Side-chain substitutions in a minibinder against a Ralstonia H-NS-like protein

The target is a Ralstonia protein annotated as containing a DNA-binding protein H-NS-like C-terminal domain. The site comprises a helical region and the proline-containing loop that follows it.

Target sequence: MFLSRTVLRQTRQAYDTHDMKEGQQPDPGREAAIDWIQEQMETYGLTVEDLQALGCFDAPPKPAAPVYMNAAGQVWDGTGVMPDWLQRAVNAGQSIEHFRVN

Starting design, a helical minibinder of 92 residues: SSYLEEALSLIARIAAEDPQIEGFYRPIARVYEKAEAAGSEEEIREKLSPAERFLLPILKRLAGVAAEEGLSEEEKLRRIRDFFRTLIDELQ

Predicted structure:
């Protein structure tokens, strides 16, 4: 596995350098970063599966739904028809963001 | 604040725009919290898995970018983004 991965990486790296056409120059910092990353993975005995187990490739969590609340403790999650209490406040000129608690 | 915290802040801003980098931000932030809670290197080793121990050197390297004299915030962001792009490419 490591030998196949190393060969593919070297081949891809050469092709990537060949494809840099618009005046972008090779970045010595990138090559140093590659060497450093490989050294760290060998030092810690790391595999991609270990990083997967940490969640490094997981989809990002969904943002929390907004919560709007009035002084009486009535709530709205921002979906569907606007509640009467909020509609009345908006009709009176208040921003709905005034009621957002999160 | 420390350069480690500055680096985390910069990573968080990049992660807000890049889901692949966001995937690394969450575990890195968790590792930082564990390392800050530890009183010694030995306690850190006991609290961190081998994979988590790898993430701490990454944060320290990027704190070095945050600490470098003469870099604008934009250049710090670019270098941190480039590092994560390189890391992700090497893992695929």
């Amino acid at each position: 596995m490591f030998l196949s991965r190393t060969v593919l990486r070297q081949t891809r790296q050469a092709y990537d350098t060949h494809d840099m056409k618009e005046g972008q120059q090779p970045d010595p910092g990138r090559e140093a970063a590659i060497d450093w990353i490989q050294e760290q993975m060998e030092t810690y005995g790391l595999t991609v599966e270990d990083l997967q187990a940490l969640g490094c490739f997981d989809a990002p969590p969904k943002p929390a739904a907004p919560v709007y609340m009035n002084a009486a403790g009535q709530v709205w999650d921002g979906t569907g028809v606007m509640p009467d209490w909020l509609q009345r406040a908006v009709n009176a000129g208040q921003s709905i963001e005034h009621f957002r608690v999160n | 604040s420390s350069y480690l915290e500055e680096a985390l802040s910069l990573i968080a801003r990049i992660a807000a725009e890049d889901p692949q980098i966001e995937g690394f931000y969450r575990p890195i932030a968790r590792v930082y919290e564990k390392a800050e809670a530890a009183g010694s290197e030995e306690e850190i080793r006991e609290k961190l898995s081998p994979a988590e121990r790898f993430l701490l050197p990454i944060l320290k390297r990027l704190a070095g970018v945050a600490a470098e004299e003469g870099l604008s915030e934009e250049e710090k962001l670019r270098r941190i983004r480039d590092f994560f792009r390189t890391l992700i490419d090497e893992l695929q």

All structures and effects on binding are computed rather than measured, and are best read as plausible estimates. Each candidate is made from, and compared with, the current lead, which is initially the starting design. Substitutions are always in the binder, and target residues are identified as such.

The first candidate carries F24M+E52R. In the lead, F24 in helix 2 rests against target C56 and F57, and E52 in helix 4 against target L54. The predicted grip is loosened. No reliable binding arrangement emerges; loss of the aromatic ring may contribute, but the two substitutions cannot be separated.

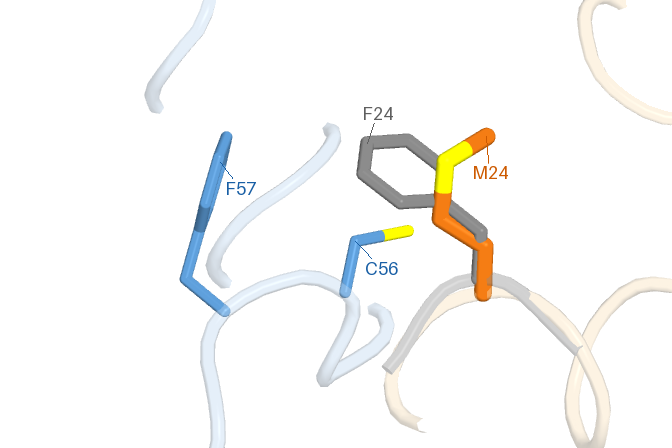
F24M beside target C56 and F57, with the old side chain in gray, the new one in orange and target residues in blue. Each close-up shows one of several predicted models, with close polar atoms joined by dashes; the description keeps to bonds found in a majority of the models.

G23F+L87T changes a helix 2 glycine that grazes target G55, C56 and D58, and a helix 5 leucine that contacts target I37. The computed effect on binding is detrimental. The new contacts are uncertain, and either crowding at the loop or reduced nonpolar packing could be responsible.

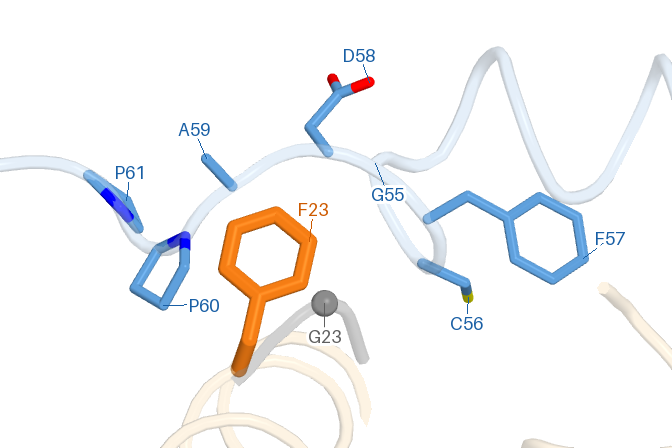
G23F beside the target loop from G55 to P61.

E46R reverses a charge in helix 3, at a position with no stable target contact. This candidate matches the current lead in predicted binding and is not retained. The arginine also finds no lasting partner, which probably explains the indifference.

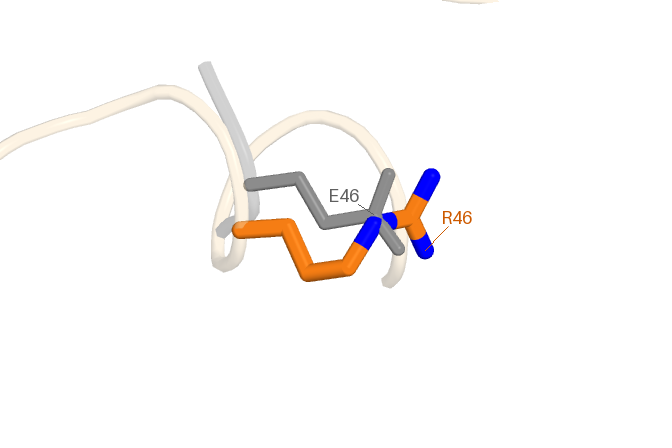
E46R, with no target residue near enough to be drawn.

The binder is next altered by E52D+E90R, at glutamates that touch target L54 and, from helix 5, target I34. Its modelled hold weakens, and it cannot be placed with confidence. Shortening residue 52 may cost packing, or the positive charge at 90 may be poorly accommodated.

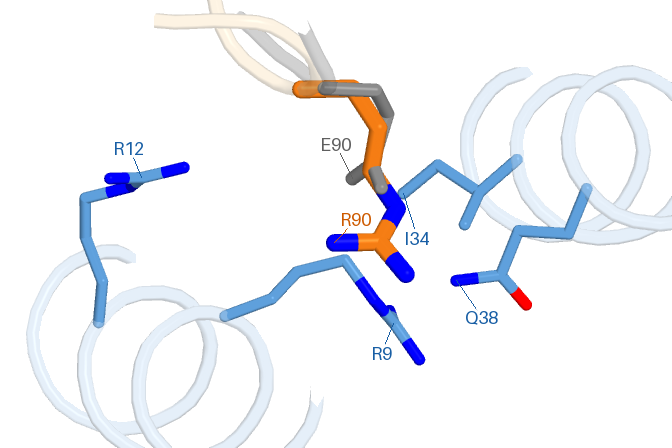
E90R with target R9, R12, I34 and Q38.

R61E replaces a helix 4 arginine lying against target W36. The predicted effect is neutral, and the lead stands. The glutamate still meets that tryptophan, although the binder shifts, separating P27 from target L54 and A51 from target D50. The contact at 61 apparently does not require a positive charge.

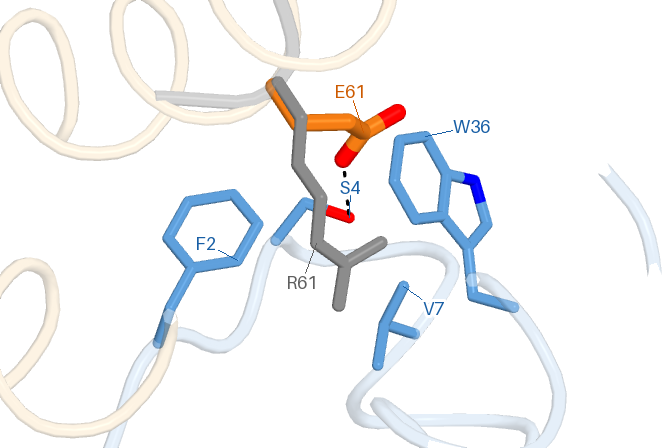
R61E with target F2, S4, V7 and W36.

E90S puts a small polar residue in place of the glutamate resting on target I34. The candidate is computed to bind about as well as the current lead and is set aside. The serine only brushes target I37, suggesting that the glutamate offers little net benefit.

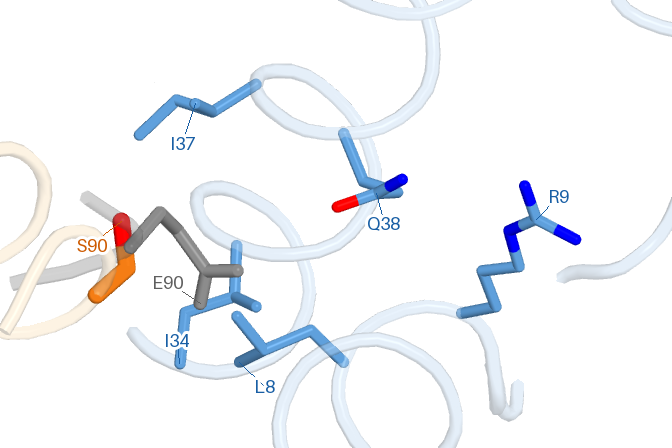
E90S with target L8, R9, I34, I37 and Q38.

L55Y alters a helix 4 leucine that packs against target L54. The expected grip is loosened, with no dependable model of the complex. A larger ring bearing a hydroxyl may fit poorly into this leucine-to-leucine contact.

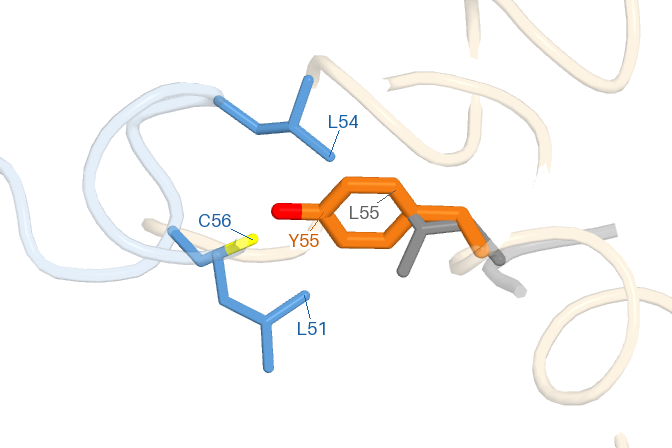
L55Y with target L51, L54 and C56.

G23A+R26E changes the glycine skirting the target loop and a helix 2 arginine that lies on target P61. The effect on predicted binding is unfavorable, and the bound geometry is unresolved. The added methyl could crowd the loop, or the new carboxylate could be repelled by target D58.

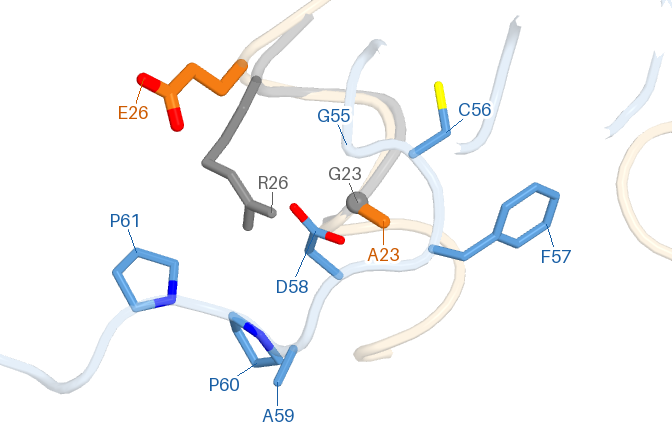
G23A+R26E along the target loop from G55 to P61.

L87K+D89E replaces the leucine on target I37 and a helix 5 aspartate that forms a salt bridge with target R30. This candidate underperforms the current lead in modelled binding. Its contacts cannot be assigned. A charge at a nonpolar contact is a plausible cause, though lengthening the acid may also disturb the salt bridge.

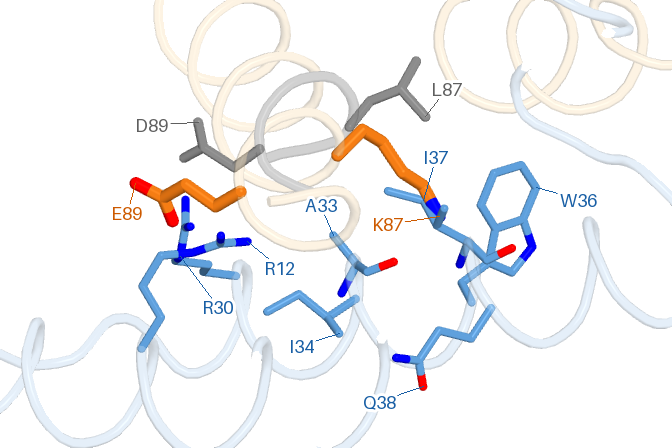
L87K+D89E with nearby target residues, including R30, I34, W36 and I37.

The binder is altered by R26F+T86S. R26 contacts target P61, while T86 in helix 5 hydrogen bonds to target R30 and packs against target R30 and I34. The predicted hold slackens, leaving the placement uncertain. Phenylalanine lacks arginine's polar groups and serine lacks threonine's methyl, and either loss could matter.

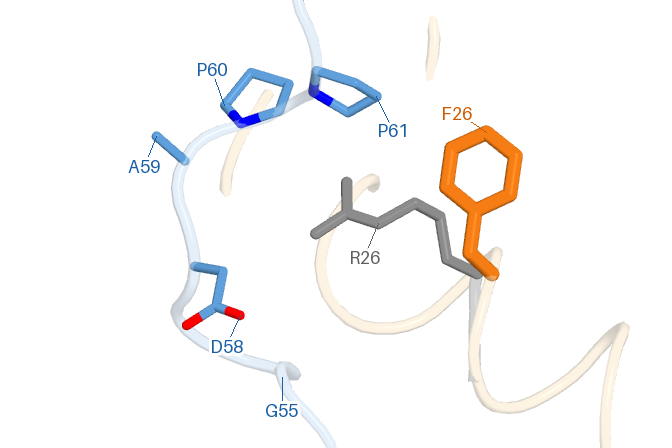
R26F with target G55, D58, A59, P60 and P61.

F54L+F83M exchanges two aromatic residues: F54 in helix 4 sits among target Q40, M41, Y44, L46 and L51, and F83 in helix 5 meets target W36 and I37. The computed effect is detrimental. No trustworthy complex results, perhaps because the replacements cannot reproduce the broad packing of one or both rings.

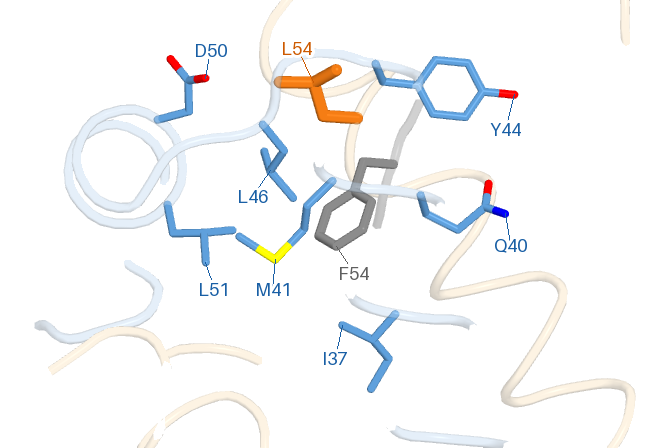
F54L with surrounding target residues, including Q40, M41, Y44, L46 and L51.

P27A+E52L changes a helix 2 proline touching target L54 and C56, along with the glutamate on target L54. The candidate is predicted to bind less well than the current lead. With its orientation in doubt, the contacts offer no explanation.

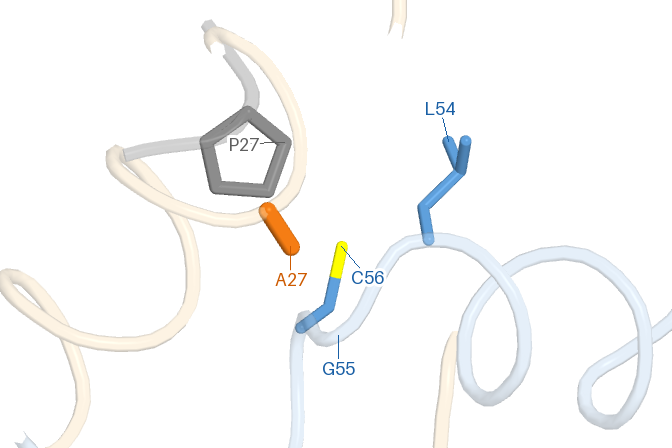
P27A with target L54, G55 and C56.

A51V enlarges a helix 4 alanine that lies against target D50 and L54. The modelled grip weakens, and the binder has no well-defined position. Branched valine may be too bulky here, or may suit the helix less well.

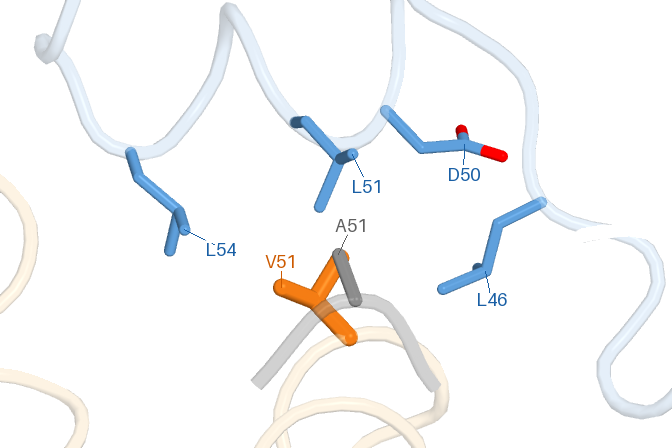
A51V with target L46, D50, L51 and L54.

G23F, now alone, replaces the glycine that lightly touches target G55, C56 and D58. Its predicted effect is detrimental, again without a reliable geometry. The phenylalanine is thus unfavorable even without L87T, possibly because the loop passes too close to admit a ring.

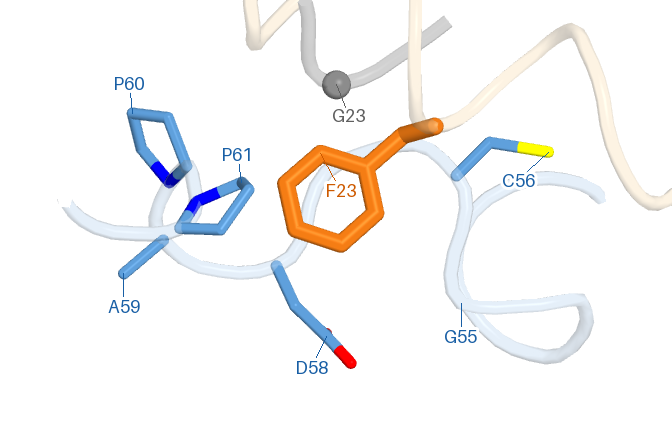
G23F with target G55, C56, D58, A59, P60 and P61.

I58V+E90L trims a helix 4 isoleucine on target W36 and replaces the glutamate on target I34. This candidate outperforms the current lead in predicted binding by a large margin and takes its place. V58 keeps the tryptophan contact, and L90 packs against both target I34 and I37, although F54 loses contact with target M41, Y44 and L51. Leucine plausibly covers the target isoleucines better than glutamate or serine does, but neither substitution is tested alone.

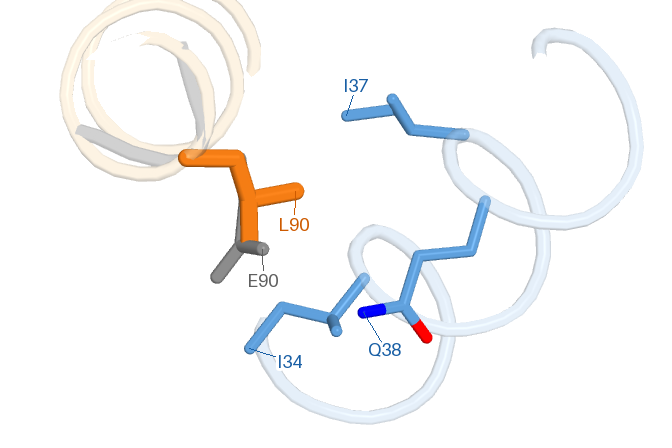
E90L with target I34, I37 and Q38.

The new lead is altered by F24W, enlarging the ring that rests on target C56 and F57. Its predicted grip is tightened, and the substitution is carried forward. W24 keeps those contacts and also reaches target L51. F54 regains target M41, Y44 and L51, while P27 parts from target L54, and L91 from target V48 and L51. The indole probably fills this nonpolar space more completely.

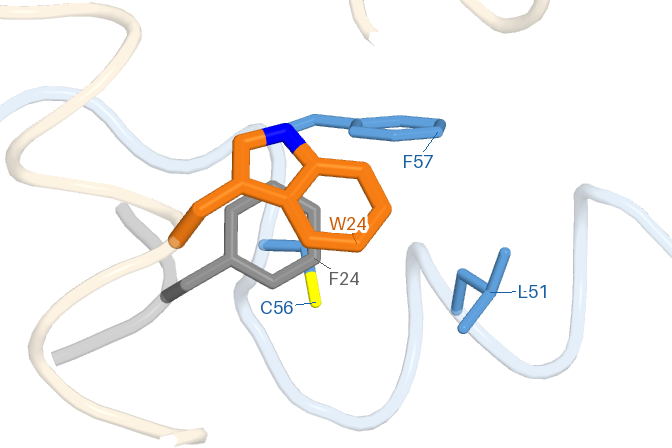
F24W with target L51, C56 and F57.

E41M+E52Y changes a helix 3 glutamate with no persistent target contact and the glutamate on target L54. The computed effect is strongly detrimental, so the lead is unchanged. The methionine makes no stable contact and Y52 still touches target L54, but binder R30 loses its hydrogen bond to the backbone of target L54, and F54 loses target Y44. The bulky tyrosine may disturb how the binder sits, though a role for E41M is not excluded.

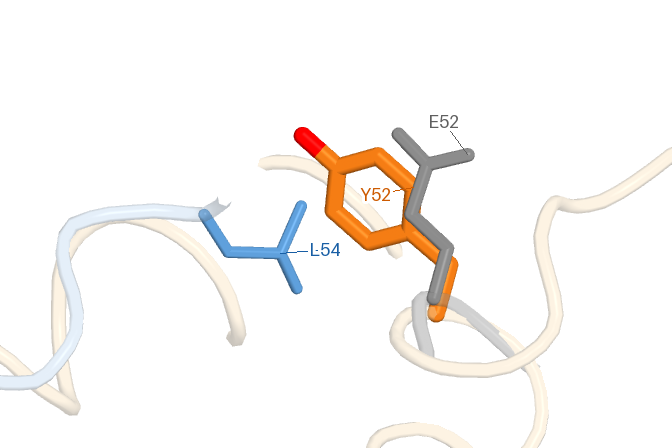
E52Y with target L54.

P57A replaces a proline in helix 4 that contacts target W36 and Y44. The candidate surpasses the current lead in modelled binding and succeeds it. A57 retains only the tryptophan contact, while L55 gains target C56. Alanine restores a backbone amide hydrogen, so a more regular helix may be settling better against the target.

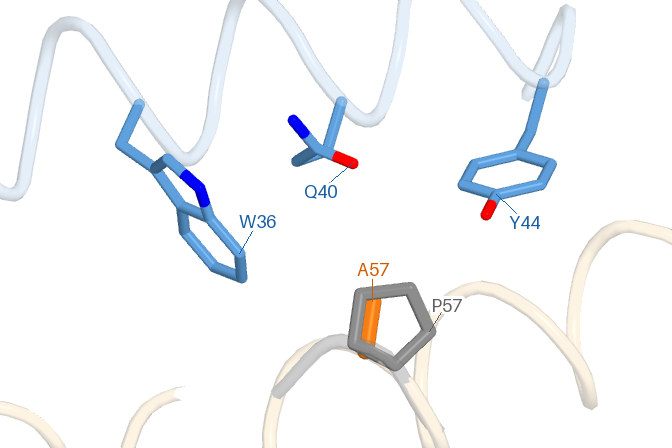
P57A with target W36, Q40 and Y44.

The binder is altered by V58I+L62N, at the valine on target W36 and a helix 4 leucine without a consistent target partner. Its expected grip stays about as it was, and neither substitution is kept. I58 meets the same tryptophan, and N62 makes no lasting contact. Unless the two changes offset each other, position 58 accepts either residue, which points to E90L as the likelier source of the earlier large gain.

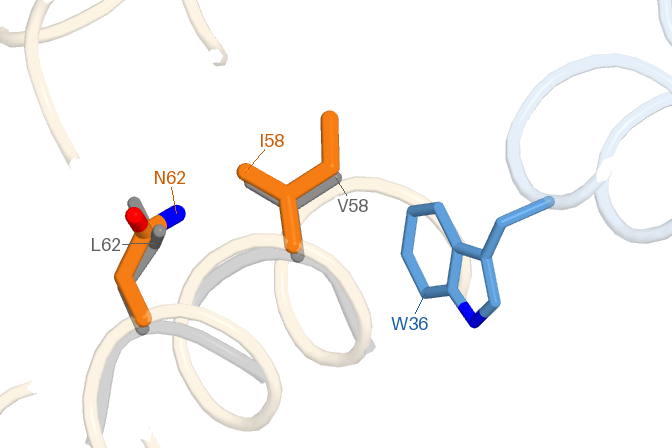
V58I+L62N with target W36.

The best design overall carries F24W+P57A+I58V+E90L. It is predicted to bind far better than the starting design, and its interface is modelled with confidence.

Final sequence: SSYLEEALSLIARIAAEDPQIEGWYRPIARVYEKAEAAGSEEEIREKLSPAERFLLAVLKRLAGVAAEEGLSEEEKLRRIRDFFRTLIDLLQ

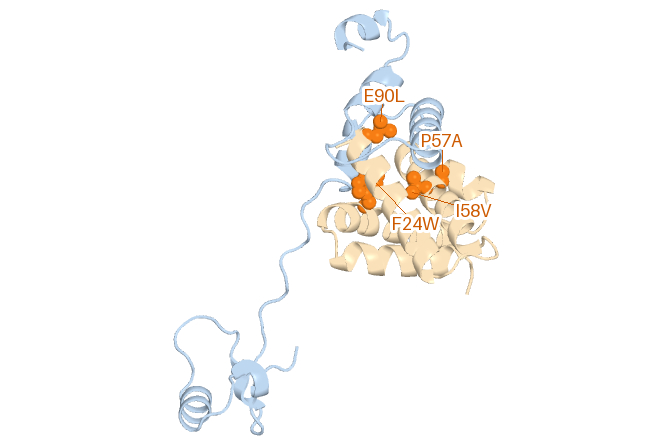
The final complex, with the target in pale blue, the binder in pale orange and the side chains that differ from the start as orange spheres.

The predictions favor a largely nonpolar interface with polar contacts at its margins. Along the target helix, they favor leucine at binder position 90 against target I34 and I37, alongside F83 and L87. Target W36 is met by valine or isoleucine at 58, and by alanine in preference to proline at 57. F54 spans the patch around target M41, Y44, L46 and L51, and tryptophan is preferred to phenylalanine at 24, where it reaches target L51, C56 and F57. In the final model, T86 and D89 engage target R30, while binder R26 and R30 hydrogen bond to the backbone of target A59 and L54, respectively.

The predictions disfavor added bulk near target L54 and the adjoining loop, as G23F, A51V and L55Y each show. Every candidate altering E52 also fares worse, as do those altering R26, P27, F54, F83, T86, L87 or D89. These all involve paired substitutions, so keeping each residue is a precaution rather than an established requirement. Charge reversal at 46 or 61 makes little predicted difference.